The target was an AraC-family transcriptional regulator from Spirosomataceae, or possibly one domain of it.

Target sequence: MTAKPNNHLLMTLRIKNMVCDRCLRSVQRVLEALGLTVETIELGRVEVRTWPETISRETVQQALEAEGFALIDDPKATLAEQLKVLLINEVHHAHERPAHQNVSDFLSQKLGYDYTYLSQLFSTQTGQTIERFLISQRIERAKALLQEGELPIADIAFQLGYSSVPHFTNQFRKEVGKTPAQFRKEPTGRRTLDAV

Starting minibinder sequence: EEFYLPPPSEEEAGRFGYEGPRRVSESEHLAYWRTLSDEELEELLREFYDIYEELKEAAKRGSEEARREAYQTLLVIRLLRRYMEERRRRQ

Modelled complex:
Amino acid sequence: MTAKPNNHLLMTLRIKNMVCDRCLRSVQRVLEALGLTVETIELGRVEVRTWPETISRETVQQALEAEGFALIDDPKATLAEQLKVLLINEVHHAHERPAHQNVSDFLSQKLGYDYTYLSQLFSTQTGQTIERFLISQRIERAKALLQEGELPIADIAFQLGYSSVPHFTNQFRKEVGKTPAQFRKEPTGRRTLDAV
Amino acid sequence: EEFYLPPPSEEEAGRFGYEGPRRVSESEHLAYWRTLSDEELEELLREFYDIYEELKEAAKRGSEEARREAYQTLLVIRLLRRYMEERRRRQ
């Protein structure tokens, strides 16, 4: 029986590693090239309206994997990816979390699990702690800010939520091998401003 | 010439985001500094002084955040200098 056109039926795809705006465009391009109609797309999640009968889930999975993504079916992997997205948004985008609420309470409230469970699940699924992931995201954001312009290092630390500029400097040096000032002058290796 | 401001209130510290602007304990600083060579410590100290001067200039222009951060930076500078002196005496 040929499926009737039904604009209200959407399939939700959870996609691993779709954690930046460029990733959104890449995933959309891959899915549309296979004939899927992308209705909405956001970090970690795509809703598709049309899935051709000639295209298997495995074909979609393989196409996504060729670009460094993957479909997620496992509930624990899904939850871990939702955690990643919340943490990425916390560091790189608008602050959804109230300033008086710590991160652990925010995550528990948003996802409906106690933090002890979320912390253990994140470590099991990703191989690193939530704290380590947050540090890495802050440092990635710091590198971008150091390369984008001439913001004082103290202002960069403030934007990233550090209350102590020496703490930012120490953490940056520990993670990168150079202080923020050194990095701004001599970035590691090539200029890798998003491959441009 | 040292520049002092009171430590930020807990409310002010929270304004800067998730995790909150937390004070890093002396033990956390010392743990990292123990992994560095004498040359690396001197390099880090120089950067802290550059940051401190930058914050003092911003504080002169009226930045309350810069005044508070200058104070925090000065405290860390004092701690690092004390550590470096103690480390030299053990050599």
């Amino acid at each position: 029986m040929t499926a009737k056109p039904n604009n209200h039926l959407l399939m939700t795809l959870r996609i691993k590693n779709m954690v930046c705006d460029r990733c959104l465009r890449s995933v959309q391009r891959v899915l549309e090239a296979l004939g899927l109609t992308v209705e909405t797309i956001e970090l970690g999640r795509v809703e598709v309206r049309t899935w051709p009968e000639t295209i298997s889930r495995e074909t979609v999975q393989q196409a996504l994997e060729a670009e460094g993504f993957a479909l997620i079916d496992d509930p624990k992997a899904t939850l871990a990816e939702q955690l990643k997205v919340l943490l990425i948004n916390e560091v790189h985008h608008a602050h959804e979390r109230p300033a008086h609420q710590n991160v652990s309470d925010f995550l528990s409230q948003k996802l409906g699990y106690d933090y002890t469970y979320l912390s253990q699940l994140f470590s099991t699924q990703t191989g690193q702690t939530i704290e380590r992931f947050l540090i890495s995201q802050r440092i990635e954001r710091a590198k971008a800010l150091l390369q984008e312009g001439e913001l004082p290092i103290a202002d960069i630390a403030f934007q990233l939520g550090y209350s102590s500029v020496p703490h930012f400097t120490n953490q940056f040096r520990k993670e990168v091998g150079k202080t923020p000032a050194q990095f701004r002058k001599e970035p590691t290796g090539r200029r890798t401003l998003d491959a441009v | 010439e040292e520049f002092y401001l009171p430590p930020p209130s807990e409310e002010e510290a929270g304004r800067f985001g998730y995790e909150g602007p937390r004070r890093v304990s002396e033990s956390e600083h010392l743990a990292y500094w123990r992994t560095l060579s004498d040359e690396e410590l001197e390099e880090l100290l120089r950067e802290f002084y550059d940051i401190y001067e930058e914050l003092k200039e911003a504080a002169k222009r009226g930045s309350e955040e810069a005044r508070r951060e200058a104070y925090q930076t000065l405290l860390v500078i004092r701690l690092l200098r004390r550590y470096m002196e103690e480390r030299r005496r053990r050599q």

No binding was measured for this document; every structure and outcome is a prediction.

In the first trial, p.Trp33Tyr was applied to the binder, and predicted binding stayed about flat. Position 33 lay in the binder's first helix, where tryptophan and tyrosine alike only grazed target Asn170. Exchanging one aromatic ring for another at so light a contact apparently mattered little. The starting sequence remained the working design.

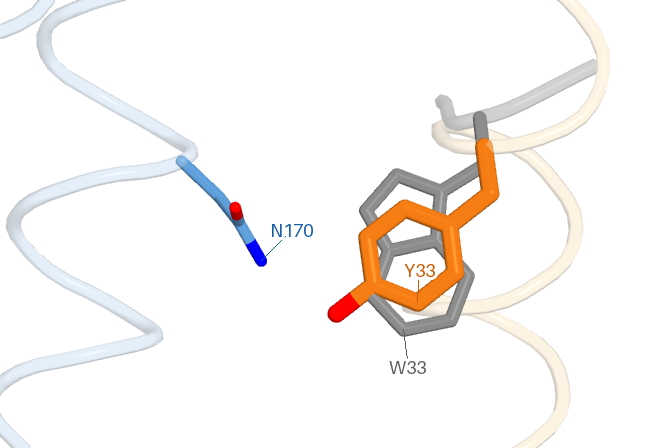
The p.Trp33Tyr edit beside target Asn170, with the old side chain in gray, the new one in orange and the target in blue. Each close-up shows one of several predicted models, with close polar atoms joined by dashes; only those that persist from model to model count as bonds in the text.

In trial 2, p.Pro21Asp left the binder with tighter predicted binding. Proline in this loop had rested against target Ser163, whereas aspartate found no lasting partner. The pose shifted, and the backbone of binder Tyr18 gained a hydrogen bond to target Ser163, while binder Phe16 left target Gly161. Proline restricts backbone geometry, so removing it may have let the loop settle more favorably. The edit entered the working design.

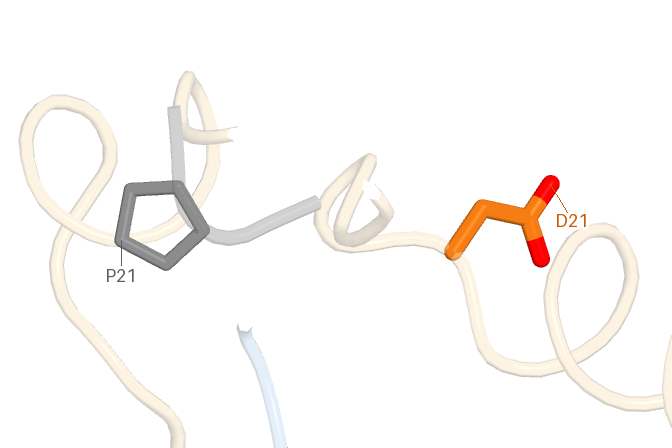
The p.Pro21Asp edit, with the old binder laid onto the new pose and no target residue near enough to draw.

Trial 3, p.Glu47Leu, was predicted to be strongly affinity-reducing. Glutamate in the binder's second helix had lain against target Thr169, Thr179 and Ala181, hydrogen-bonding to Thr179. With leucine, the binder could not be placed reliably on the target. A branched hydrocarbon may have suited this partly polar patch poorly, but there were no dependable new contacts to inspect. Glutamate stayed.

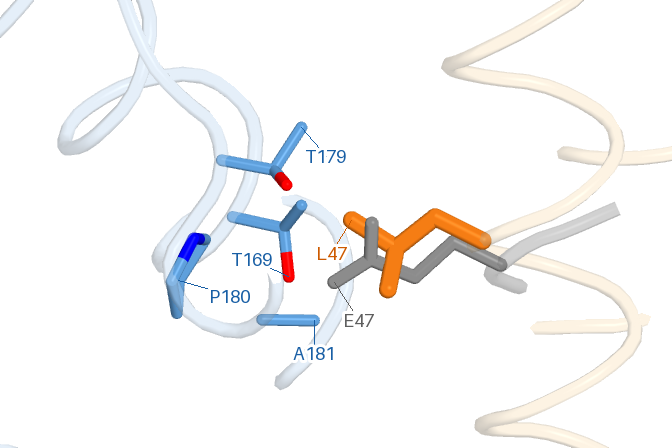
The p.Glu47Leu edit with target Thr169, Thr179, Pro180 and Ala181.

Introducing p.Glu65Arg in trial 4 raised the binder's computed affinity. Glutamate in the third helix had merely brushed target Phe158. Arginine packed against that ring and formed a salt bridge with target Asp155. The likely lesson was that one long, positively charged side chain could serve both an acidic and an aromatic neighbor. The edit was carried forward.

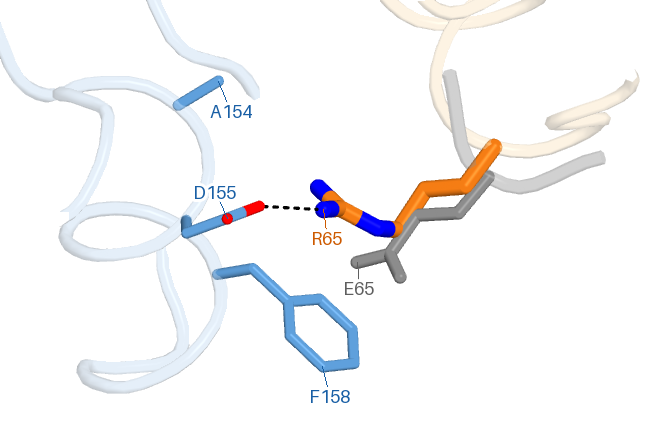
The p.Glu65Arg edit with target Ala154, Asp155 and Phe158.

With p.Arg15Pro, in trial 5, the binder was expected to hold the target more tightly. Arginine in this loop had made no consistent contact, but the backbone of the new proline accepted a hydrogen bond from target Ser164. Binder Phe16 also settled against target Pro166 and His167, and binder Glu19 hydrogen-bonded to target Gln171, although binder Tyr32 and Glu69 gave up some contact. Here the stiffness of proline may have favored a loop shape that matched the target. It joined the working design.

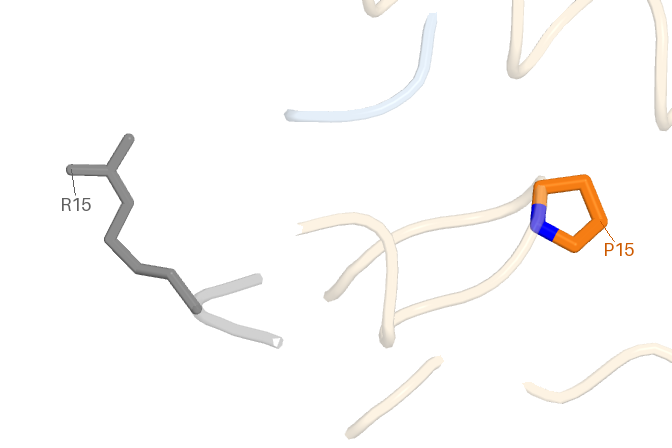
The p.Arg15Pro edit, with the old binder superimposed on the new pose and no target residue within drawing range.

When p.Arg65Asn was applied in trial 6, predicted binding went down. Arginine had leaned on target Phe158, while asparagine kept no regular contact with the target and was probably too short to reach. Binder Glu69 regained a hydrogen bond to the backbone of target Val165, evidently without making up the loss. Arginine was retained.

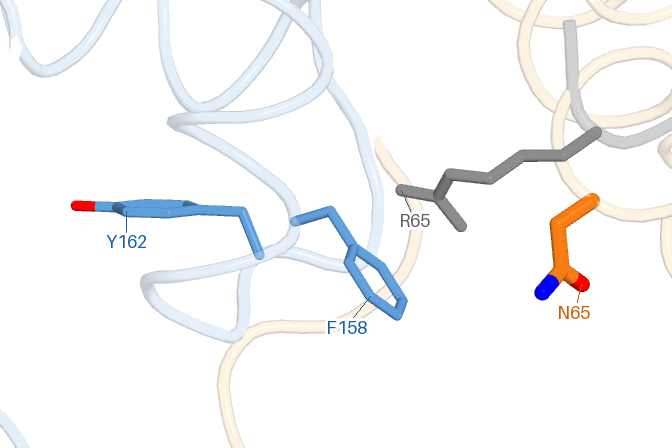
The p.Arg65Asn edit with target Phe158 and Tyr162.

Trial 7, p.His29Ser, was computed to be affinity-enhancing. Histidine in the first helix had packed against target His167 and Asn170 and hydrogen-bonded to both. Serine kept only a hydrogen bond to target Asn170, and binder Tyr32 recovered its packing on that same residue. Serine may have allowed a better local arrangement, though the contacts alone did not clearly explain the gain. The working design took up the edit.

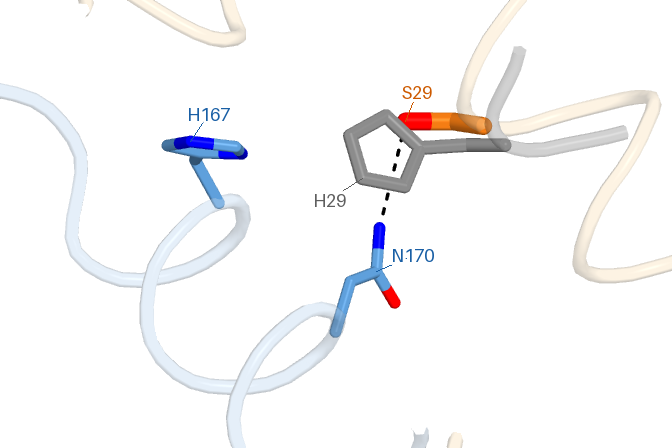
The p.His29Ser edit with target His167 and Asn170.

Introducing p.Glu43Val in trial 8 kept the modelled affinity roughly where it was. At this second-helix position, a hydrogen bond to target Gln182 gave way to packing against the same residue. Glutamine offers both a polar tip and a short hydrocarbon stem, which may be why either partner served. The edit was not adopted.

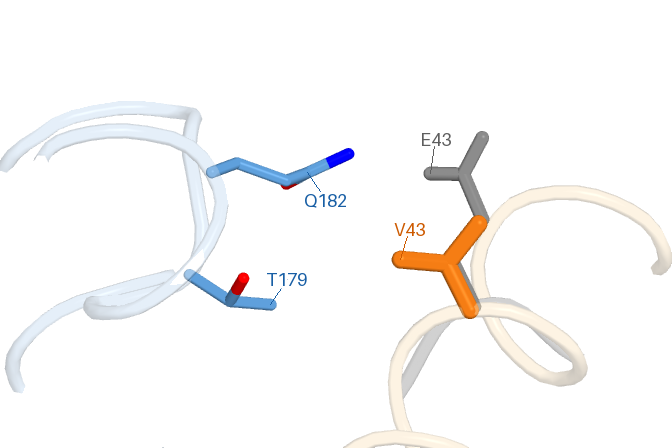
The p.Glu43Val edit with target Thr179 and Gln182.

In trial 9, p.Val76Ile left the binder with weaker predicted binding. Both side chains reached from the third helix to target Pro166. Elsewhere, binder Phe16, Glu47 and Glu69 lost packing on target His167, Ala181 and Val165, respectively, while the binder's loop picked up other contacts. The extra carbon of isoleucine may have crowded a spot that valine already filled. Valine stayed.

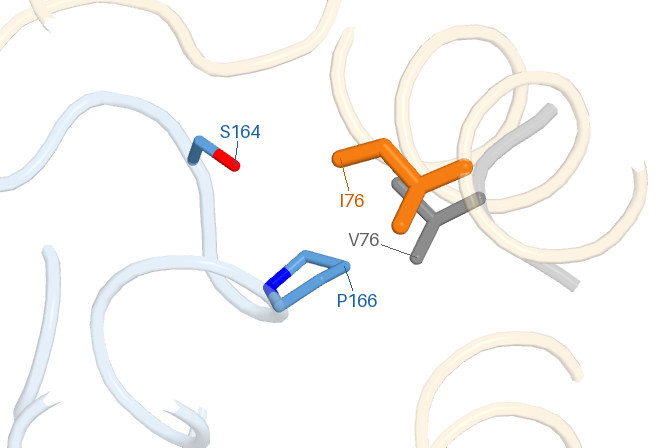
The p.Val76Ile edit with target Ser164 and Pro166.

When p.Tyr18Leu was applied in trial 10, computed binding fell. The tyrosine's backbone had hydrogen-bonded to target Ser163, but leucine had no stable contact. The pose moved, and binder Pro15, Phe16 and Glu19 lost their links to target Ser164, His167 and Gln171. This suggested that a side chain could help organize a loop even when its residue met the target through the backbone. The edit was dropped.

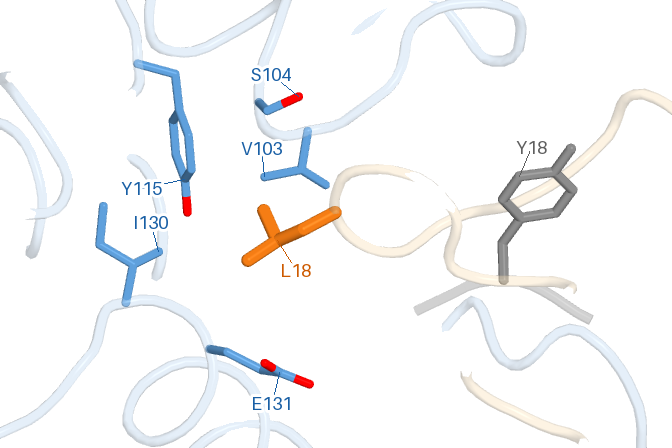
The p.Tyr18Leu edit, with the old binder laid onto the new pose, near target Val103, Ser104, Tyr115, Ile130 and Glu131.

The prediction for p.Ser29Phe, trial 11, was approximately affinity-neutral. Serine's hydrogen bond to target Asn170 was replaced by ring packing against target Pro166 and His167. Binder Phe16 lost target His167, while binder Glu19 gained contacts that included a salt bridge to target Arg138. Gains and losses seemed to cancel, and tolerance of so large a ring argued against small size as the sole reason serine had outdone histidine. Serine remained in place.

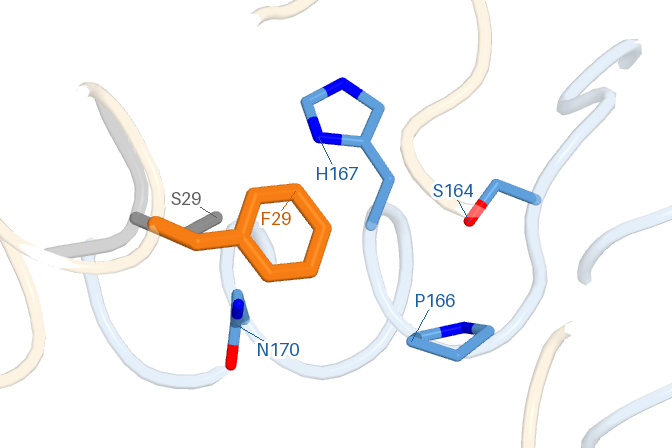
The p.Ser29Phe edit with target Ser164, Pro166, His167 and Asn170.

Introducing p.Glu69Ile in trial 12 sharply lowered the predicted affinity. Glutamate and isoleucine both packed against target Val165 from the third helix, and the only contact lost was between binder Leu55 and target Ala154. That hardly explained so large a drop. Isoleucine branches close to the backbone and may have fitted less easily than the flexible, charged glutamate. The working design was unchanged.

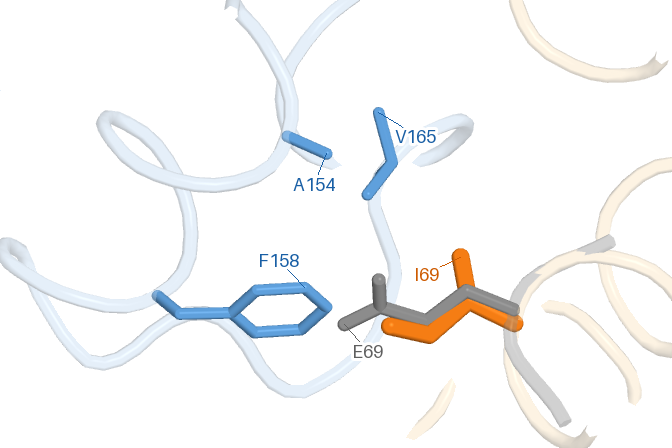
The p.Glu69Ile edit with target Ala154, Phe158 and Val165.

With p.Glu47Gly, in trial 13, the binder was expected to hold the target about as tightly as before. Glutamate had hydrogen-bonded to target Thr179 and the backbone of target Ala181; glycine only skimmed target Thr179 and Gln182. Nearby contacts rearranged: binder Asp50 gained a salt bridge to target Lys185, and binder Leu44 met target Arg173 as binder Glu40 lost its salt bridge there. The glutamate's bonds therefore appeared replaceable, and leucine's earlier penalty probably came from what it added. Glycine was not carried forward.

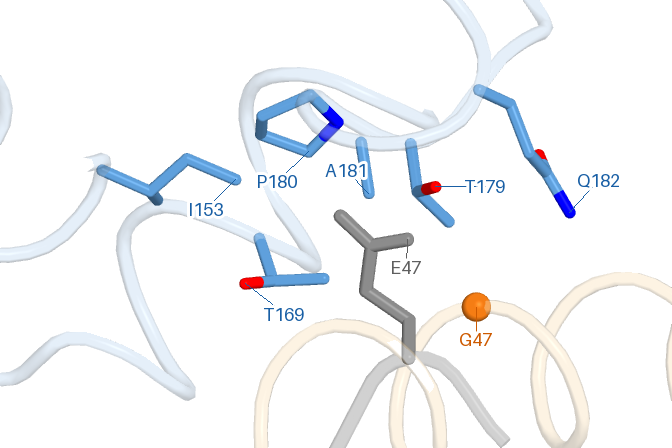
The p.Glu47Gly edit with target Ile153, Thr169 and Thr179 through Gln182.

When p.Trp33Phe was applied in trial 14, predicted binding went down steeply. In the working design, tryptophan by then hydrogen-bonded to target Asn170. Phenylalanine, which has no polar group on its ring, scarcely reached that residue. Binder Ser29 also lost its bond to target Asn170, and binder Pro15 and Phe16 let go of target Ser164 and His167. The ring's hydrogen bond may have supported a wider network. Tryptophan was kept.

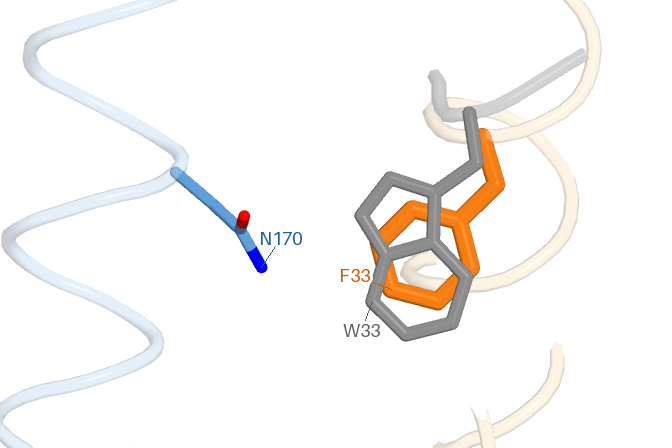
The p.Trp33Phe edit with target Asn170.

In trial 15, p.Tyr18Arg left the binder with a looser modelled hold on the target. The backbone hydrogen bond to target Ser163 faded to a glancing contact, and the pose shifted. Binder Pro15, Phe16 and Glu19 lost the same contacts as with leucine. Since a charged and a hydrophobic replacement caused similar disruption, the loop's placement seemed to depend on tyrosine, which stayed.

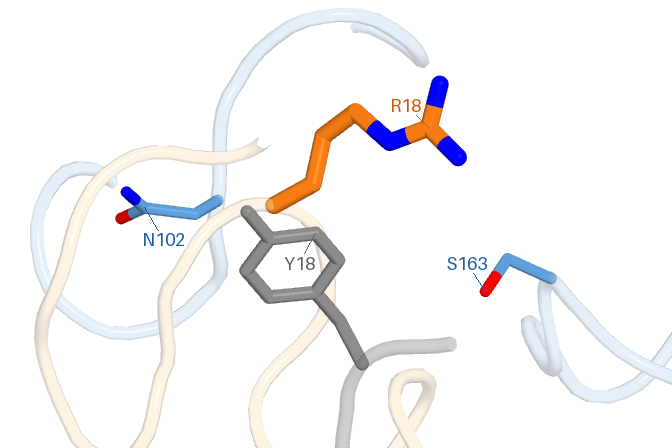
The p.Tyr18Arg edit, with the old binder laid onto the new pose, near target Asn102 and Ser163.

Trial 16, p.Glu47Lys, was computed to be severely affinity-reducing. Where glutamate had bonded to target Thr179 and Ala181, lysine yielded no trustworthy arrangement of the complex. Target Ala181 lay near the start of a helix, where exposed backbone amides generally favor negative charge. Taken with leucine and glycine, this suggested a site that accepted an acid or an empty space but resisted a bulky side chain of mismatched chemistry. The edit was set aside.

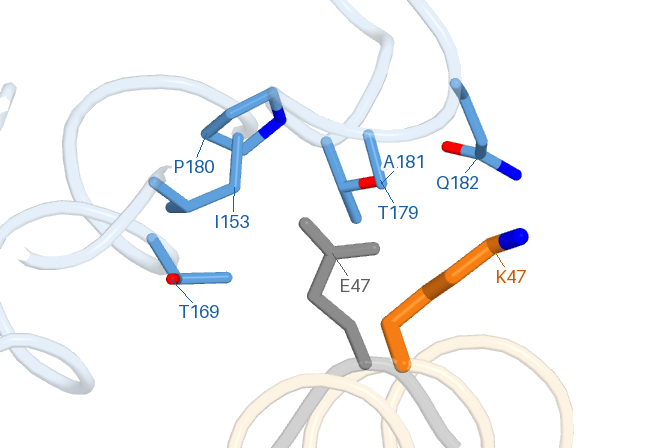
The p.Glu47Lys edit with target Ile153, Thr169 and Thr179 through Gln182.

Introducing p.Ile51Phe in trial 17 lowered the expected affinity. Isoleucine in the second helix had sat against target Ile153 and Val165, and phenylalanine touched both as well as target Thr169. However, binder Glu47 lost its hold on target Ala181, and binder Leu55 parted from target Ala154. The larger ring may have displaced its neighbors along the helix, at a cost that new loop contacts did not repay. Isoleucine was retained.

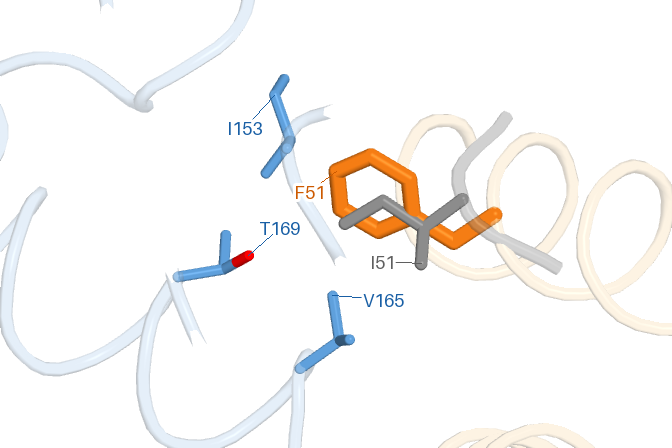
The p.Ile51Phe edit with target Ile153, Val165 and Thr169.

When p.Trp33Tyr was applied in trial 18, this time to the updated working design, predicted binding stayed about level. Tyrosine hydrogen-bonded to target Asn170, as tryptophan had, and also packed against it. Binder Ser29 lost its bond to that residue, and binder Tyr32 its packing on target Arg173. Because tyrosine differs from phenylalanine only by a hydroxyl, the comparison pointed to the value of a polar group on this ring. The working design kept tryptophan.

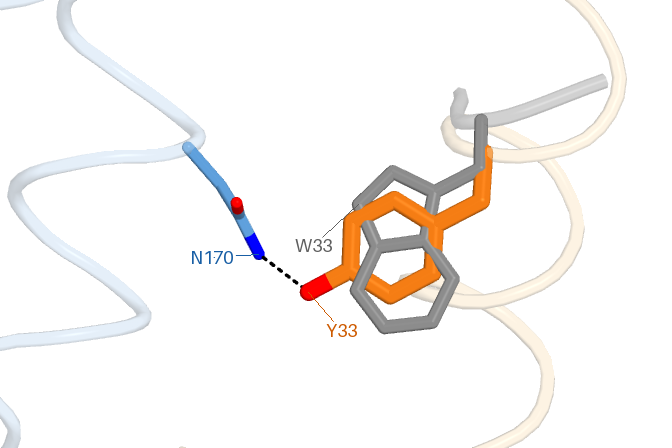
The p.Trp33Tyr edit in the updated working design, with target Asn170.

The best design overall was the one reached in trial 7, carrying p.Arg15Pro, p.Pro21Asp, p.His29Ser and p.Glu65Arg. Its predicted binding was far better than that of the start, and its interface was modelled with confidence.

Final sequence: EEFYLPPPSEEEAGPFGYEGDRRVSESESLAYWRTLSDEELEELLREFYDIYEELKEAAKRGSERARREAYQTLLVIRLLRRYMEERRRRQ

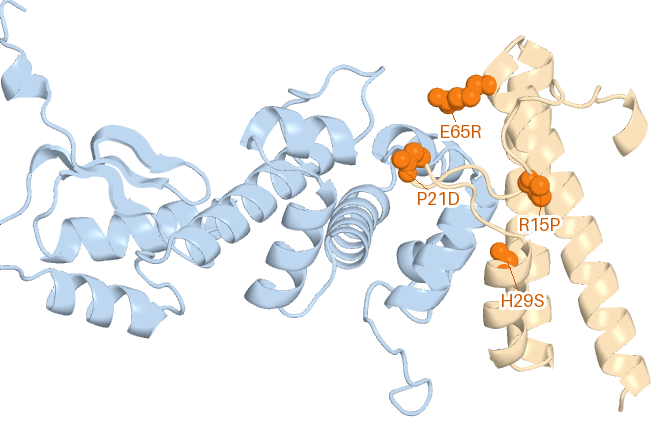
The whole final complex, with the target in pale blue, the binder in pale orange and the side chains that differ from the start as orange spheres.

Taken together, the predictions favored a binder that covered the target's hydrophobic patch without overfilling it. Binder Phe48, Ile51, Leu55, Thr73 and Val76 shared the surface formed by target Ile153, Ala154, Val165, Pro166 and Thr169. Beside it, binder position 65 did best with arginine, facing target Asp155 and Phe158. Around target Asn170, the predictions favored a hydrogen-bonding aromatic residue at binder position 33, either tryptophan or tyrosine, and serine or phenylalanine at 29. Binder Tyr32 and Glu40 engaged target Arg173 but were never varied. In the binder's loop, the preferred combination was Pro15, Tyr18 and Asp21, with backbone hydrogen bonds from the first two to target Ser164 and Ser163.

Binder position 43 accepted glutamate or valine, and position 47 glutamate or glycine. The predictions counted against added bulk at binder positions 51 and 76, asparagine at 65, and leucine or arginine at 18. They counted most heavily against leucine or lysine at 47, isoleucine in place of glutamate at 69, and phenylalanine at 33.